# Fitting a minibinder to a FabA/FabZ dehydratase

The target is a FabA/FabZ beta-hydroxyacyl-(acyl-carrier-protein) dehydratase from Eubacteriales: MRYIFIDKIKNIDKASIEGSKFLCLNEDIFKDHFPNYPMLPAALMVEASIQLGRIFIWKESDFRYTLLPVSFEKFKFYNVITPGNILDISLSINNQEKIEYSINNIISLKTTGYYNEKKCFQGVIAFNIMSFEKLHNEKKCREYLDFLISNYQNDKNVI

The starting design is an 82-residue minibinder: GLTVNVNDKFKSEEELRKALKKRMKKFYKGKKSKKEIDKIVDRYIKLLIEFLKEVSPGSPESVDYNLAFALIILVVEFFDEN

The binder's first strand pairs with a target strand running from V70 to F75. Its second and third helices cover the neighboring surface, including the target's Y37, M39 and the helix that follows them. All structures and binding outcomes here come from computation, and none has been measured in an experiment.

## The second helix and its neighbors

The first mutant combines N5Q, L47F and L48N. Binder N5 only grazes the target's V70 and S71, while L47 rests on the target's H33, Y37 and M39, and L48 on M39. It comes out far behind the start in the prediction, with no reliable placement on the target. Crowding at 47 or lost hydrophobic contact at 48 could be responsible, but the swaps cannot be separated.

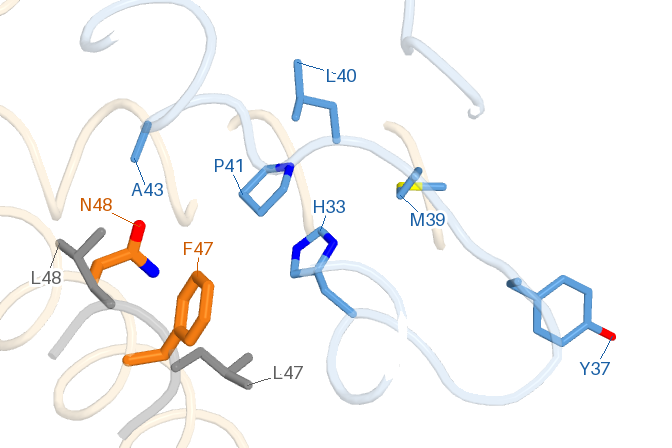
L47F and L48N near the target's H33, Y37 and M39, with old side chains gray, new ones orange and target residues blue. Dashes in these pictures mark polar contacts in a single prediction; a bond that most other predictions lack is treated as absent in the text.

Next come T3S, F51I and L74F. Binder T3 touches the target's E73 and hydrogen-bonds to the K74 backbone. Binder F51 nestles among the target's F5, I29, A43, L44 and E47, and L74 meets the target's F72, F75 and F77. This mutant is far inferior by the score, and its position is again uncertain. Isoleucine may underfill the pocket at 51, or phenylalanine may overfill the space at 74.

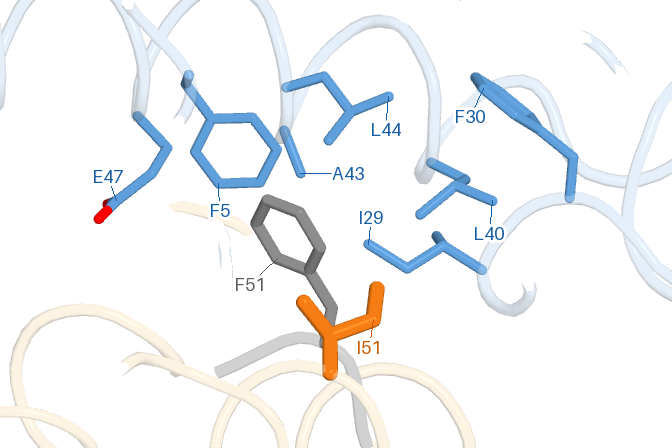
F51I among the target's F5, I29, A43, L44 and E47.

R43I replaces a binder arginine that lies against the target's Y37. The prediction is about level, so the start remains the best design so far. Isoleucine also touches Y37, suggesting that this contact needs no positive charge.

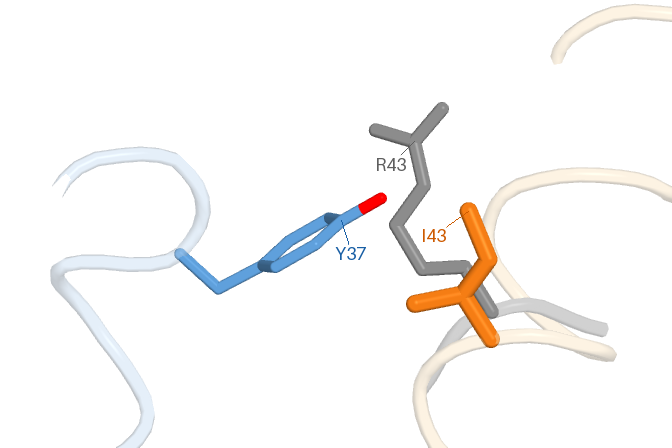
R43I beside the target's Y37.

## The paired strand and the third helix

L2V and V6L both alter the binder's strand region. L2 makes backbone hydrogen bonds to the target's K74 and F75; V6 bonds likewise to the target's V70 and touches P69 and F72. The mutant comes out ahead in the prediction, and both swaps carry forward. The backbone bonds survive, and L6 also reaches the target's S71. Valine's preference for strands or leucine's longer reach may help.

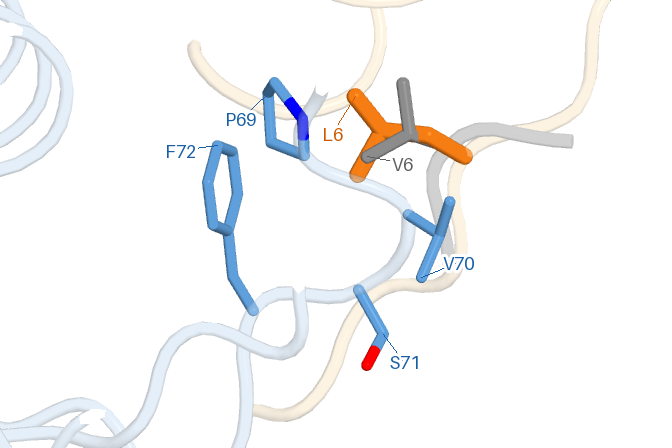
V6L alongside the target's P69, V70, S71 and F72.

A70E and V75R put charges on the binder's third helix, where A70 touches the target's F72 and V75 its M39. By the score, this is far inferior to the best design so far. No dependable binding arrangement emerges, plausibly because burying a charge against these greasy side chains is costly.

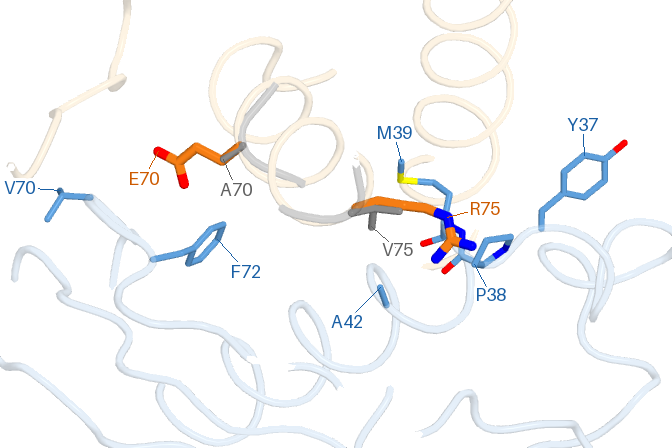
V75R and A70E, laid onto the earlier design's pose, near the target's M39 and F72.

N5Y enlarges the binder residue that skims the target's V70 and S71, and L67S shrinks one that leans on the target's F72. The pair lands far behind in the prediction. Y5 settles against the target's S71, but S67 holds no lasting contact. Losing hydrophobic cover over F72 is a reasonable explanation, although the tyrosine may share the blame.

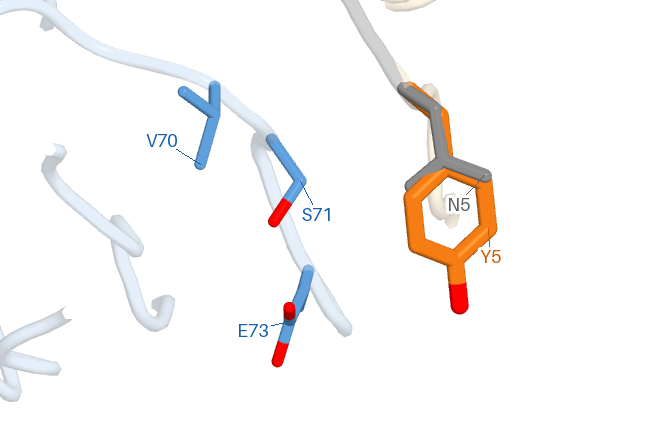
N5Y next to the target's V70, S71 and E73.

T3S now appears alone, trimming the binder threonine that touches the target's E73 and bonds to the K74 backbone. The score is essentially unchanged, and the swap is set aside. Serine keeps the hydrogen bond and gives up E73, so threonine's methyl group seems dispensable. The second mutant's trouble therefore more likely came from F51I or L74F.

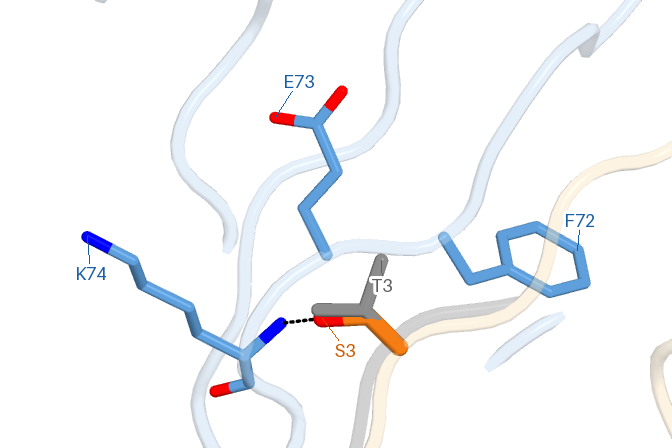
T3S beside the target's F72, E73 and K74.

## Around the rim of the site

The next mutant carries V2L, E54K and F78A. In the best design so far, binder V2 pairs with the target's K74 and F75, E54 makes a backbone bond to the target's Y3, and F78 lies on the target's K76 and F77. It comes out about even and is not kept. L2 preserves the pairing, K54 rests against Y3, and A78 still touches F77. Neither the negative charge nor the ring looks essential, though the effects could offset one another.

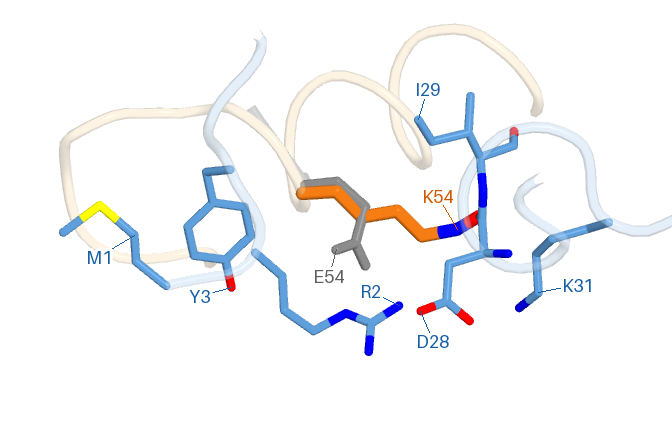
E54K near the target's R2, Y3, D28 and I29.

L6I and E54S change the binder leucine that runs along the target's P69 to F72 and the glutamate bonded to the target's Y3. The score barely moves, so neither is adopted. I6 keeps its backbone bond to the target's V70 but loses S71, while S54 merely brushes the target's R2. Both positions appear forgiving.

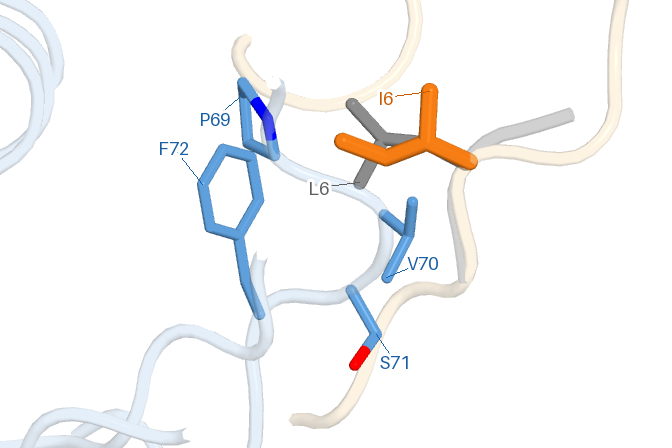
L6I against the target's P69, V70, S71 and F72.

E54M tests the binder glutamate by itself, with its backbone bond to the target's Y3. The result is another near tie, leaving the best design so far in place. Methionine lies against the target's Y3 and I29, but this added hydrophobic contact brings no clear predicted benefit.

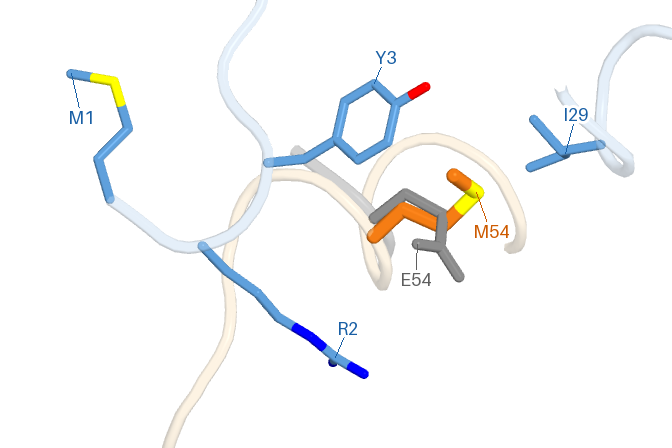
E54M near the target's M1, R2, Y3 and I29.

## The central pocket and the aromatic patch

F51L, E54D and L74T all shorten binder side chains. F51 fills the pocket lined by the target's F5, I29, L40, A43, L44 and E47; E54 bonds to the target's Y3; and L74 covers the target's F72 and F75. The mutant is inferior by the score. L51 retains only I29, D54 has no consistent partner, and T74 trades F72 for F77. Since position 54 tolerates varied residues, the emptier pocket and the weaker cover at 74 are the likelier causes.

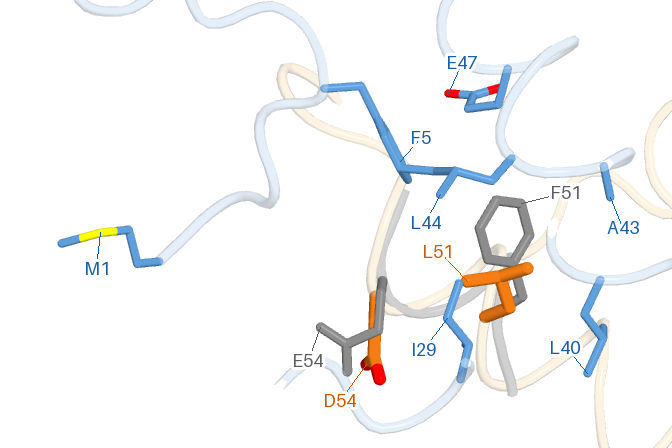
F51L and E54D with the target's F5, I29, L40, A43, L44 and E47.

F78S removes the binder ring that lies across the target's K76 and F77. This single swap comes out ahead in the prediction and joins the best design so far. Serine still touches F77 and gains no new partner, so the contacts do not explain the improvement. A small residue may simply suit this edge, which is compatible with alanine being tolerated earlier.

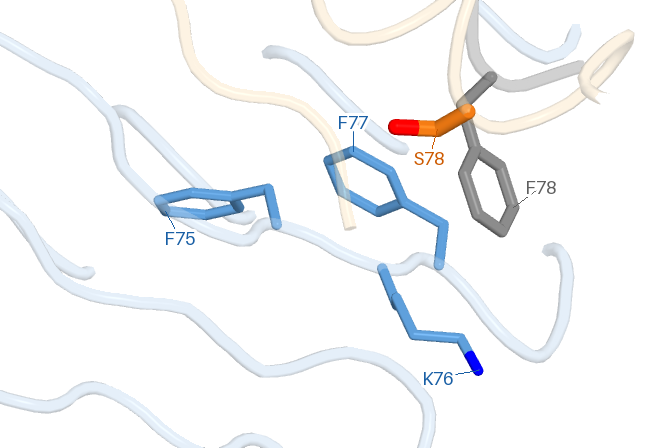
F78S beside the target's F75, K76 and F77.

## The strand's tip and the M39 surface

V2W introduces a large ring where the binder's backbone pairs with the target's K74 and F75. It proves far inferior by the score. W2 keeps the bond to K74 but loses the one to F75, and binder T3 also loses its bond to K74. Valine and leucine both fit here, so tryptophan's bulk probably disturbs the pairing.

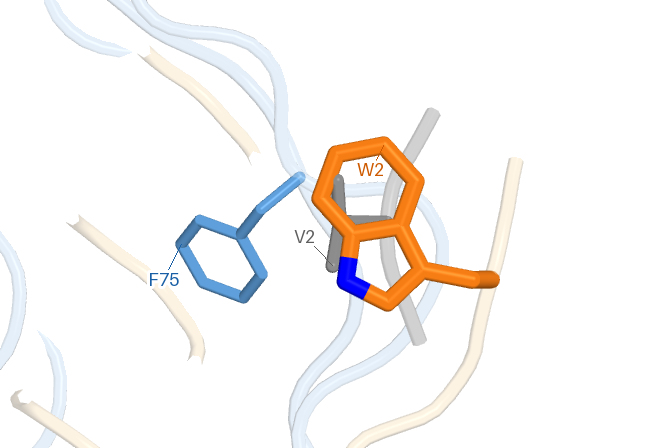
V2W next to the target's F75.

G1D, I72K and V75I arrive together. Binder G1 hardly contacts the target's K74 to K76, whereas I72 sits on the target's M39 and V75 on M39 and A42. The mutant falls far behind in the prediction. The binder shifts: D1 meets the target's K74 and K76, but K72 and I75 have no stable contacts, and binder Y44 and L48 leave M39 too. Disrupting the hydrophobic cluster around that methionine likely outweighs any attraction between aspartate and the lysines.

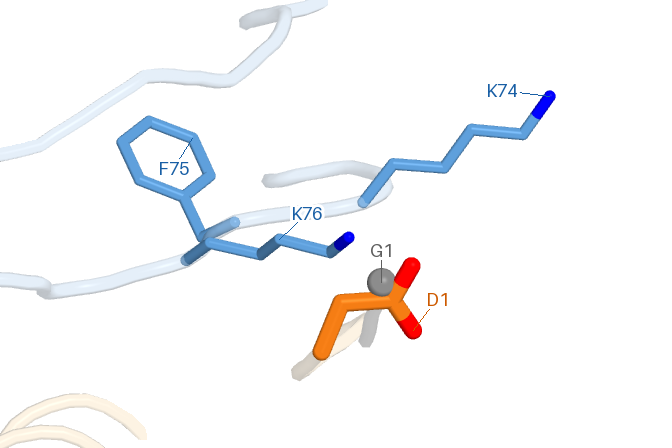
G1D near the target's K74, F75 and K76.

V4Y and V75Y replace the binder valines that bond to the target's F72 backbone and touch its M39 and A42, respectively. This mutant comes out behind. Y4 keeps its bond and Y75 adds the target's P38, but binder L71 loses the target's F72. One of the rings may be nudging the third helix out of its close fit.

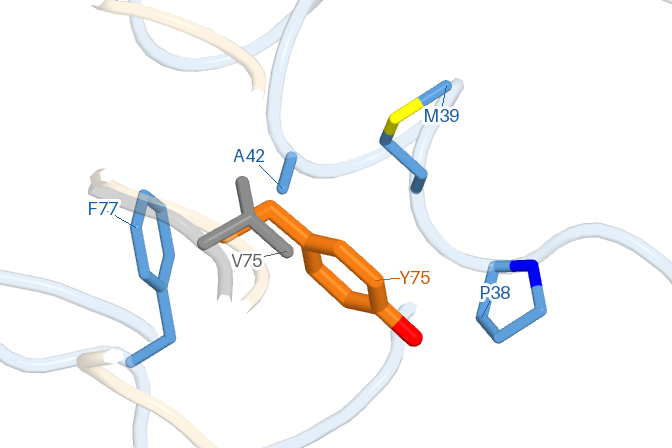
V75Y among the target's P38, M39, A42 and F77.

N5T, L47I and L71I bring in side chains that branch near the backbone. Binder N5 lightly touches the target's V70 and S71, L47 contacts the target's H33 and L40, and L71 its V46 and F72. The score is much the same, and none is retained. T5 meets the target's S71, I47 adds Y37, and I71 exchanges F72 for A43. Keeping similar size and polarity seems enough to preserve the fit.

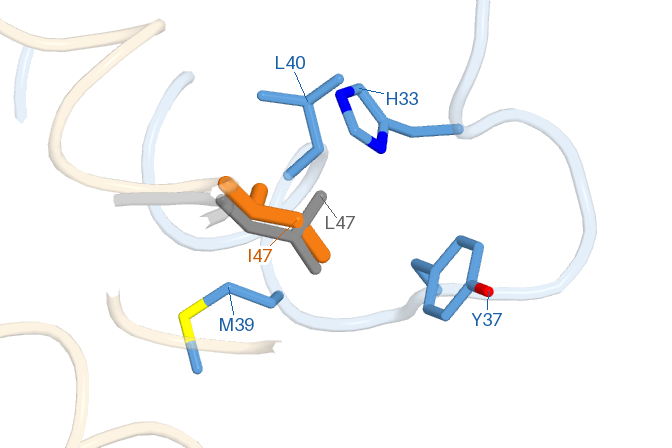
L47I near the target's H33, Y37, M39 and L40.

## The helical face and the adjoining loop

T3S returns with Y44D and E54F. Binder T3 touches the target's E73 and bonds to K74, Y44 rests on the target's M39, and E54 bonds to the target's Y3 backbone. The combination is superior by the score, and all three carry forward. S3 keeps its bond, D44 hydrogen-bonds to the target's Y37 while still touching M39, and F54 adds packing against Y3. Because T3S alone was neutral and position 54 is permissive, the new bond at 44 is a plausible contributor, though it is never tested alone.

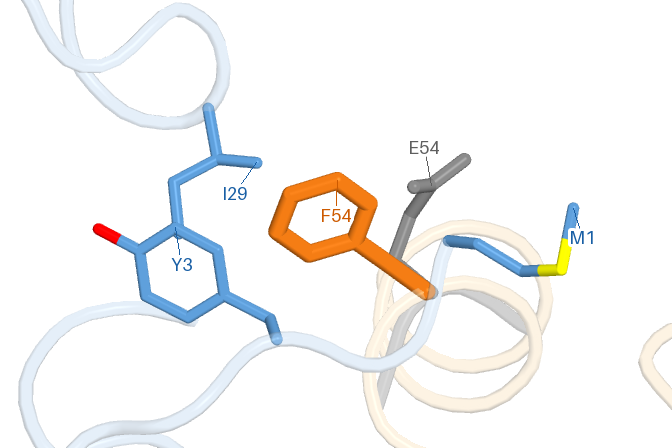
E54F near the target's M1, Y3 and I29.

F54K, G58L and A70L follow. Binder F54 lies against the target's Y3 and bonds to its backbone, G58 scarcely reaches the target's R2 and L135, and A70 touches the target's F72. The mutant comes out ahead in the prediction and is kept. K54 retains the backbone bond, L58 packs against L135, and L70 spans the target's V70 and F72, although binder L6 loses some packing. The added leucines probably fill spare hydrophobic space, but the credit belongs to the group.

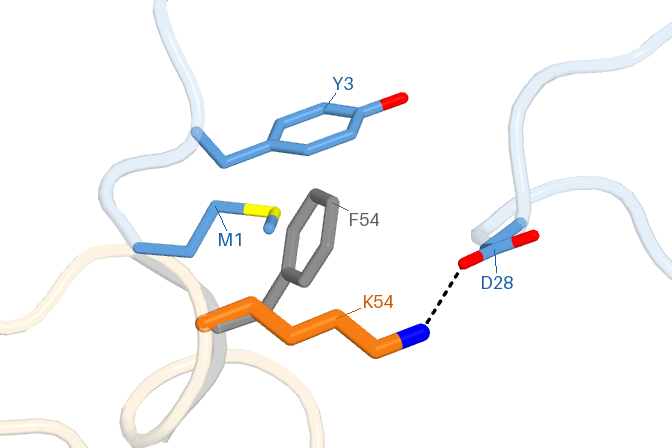
F54K near the target's M1, Y3 and D28.

## What this target wants

That last mutant is the best overall, far superior to the start by the score and with a confidently predicted interface. It carries L2V, T3S, V6L, Y44D, E54K, G58L, A70L and F78S: GVSVNLNDKFKSEEELRKALKKRMKKFYKGKKSKKEIDKIVDRDIKLLIEFLKKVSPLSPESVDYNLAFLLIILVVESFDEN

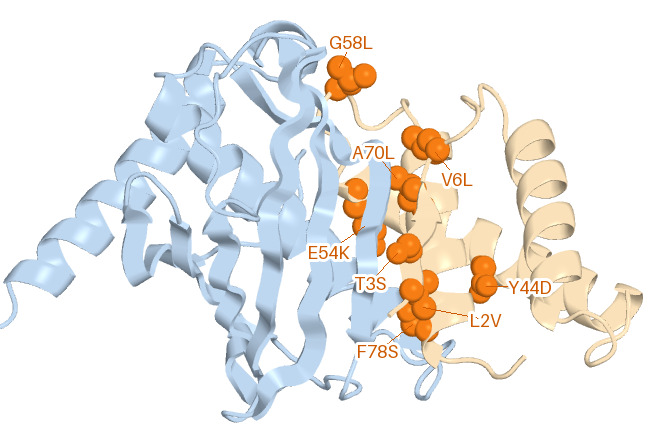
The final complex, with the target pale blue, the binder pale orange and side chains that differ from the start as orange spheres.

The predictions favor a binder strand that keeps its backbone bonds to the target's V70, F72, K74 and F75, with a modest aliphatic residue at binder position 2 and serine or threonine at 3. They also favor binder F51 in the pocket between the target's F5, I29 and L44.

Aliphatic side chains at binder positions 47, 48, 72 and 75 cover the target's M39, while those at 67, 70, 71 and 74 cover the surface around its V46, I50 and F72. Toward the edges, the predictions favor serine at binder position 78 and, as parts of combinations, aspartate at 44 and leucine at 58. Position 54 accepts many kinds of side chain.

The clearest thing to avoid is tryptophan at binder position 2. The grouped swaps also argue against shrinking F51, enlarging V75, or putting charged or small polar residues into the hydrophobic contacts with the target's M39 and F72, apart from the aspartate that can bond to Y37.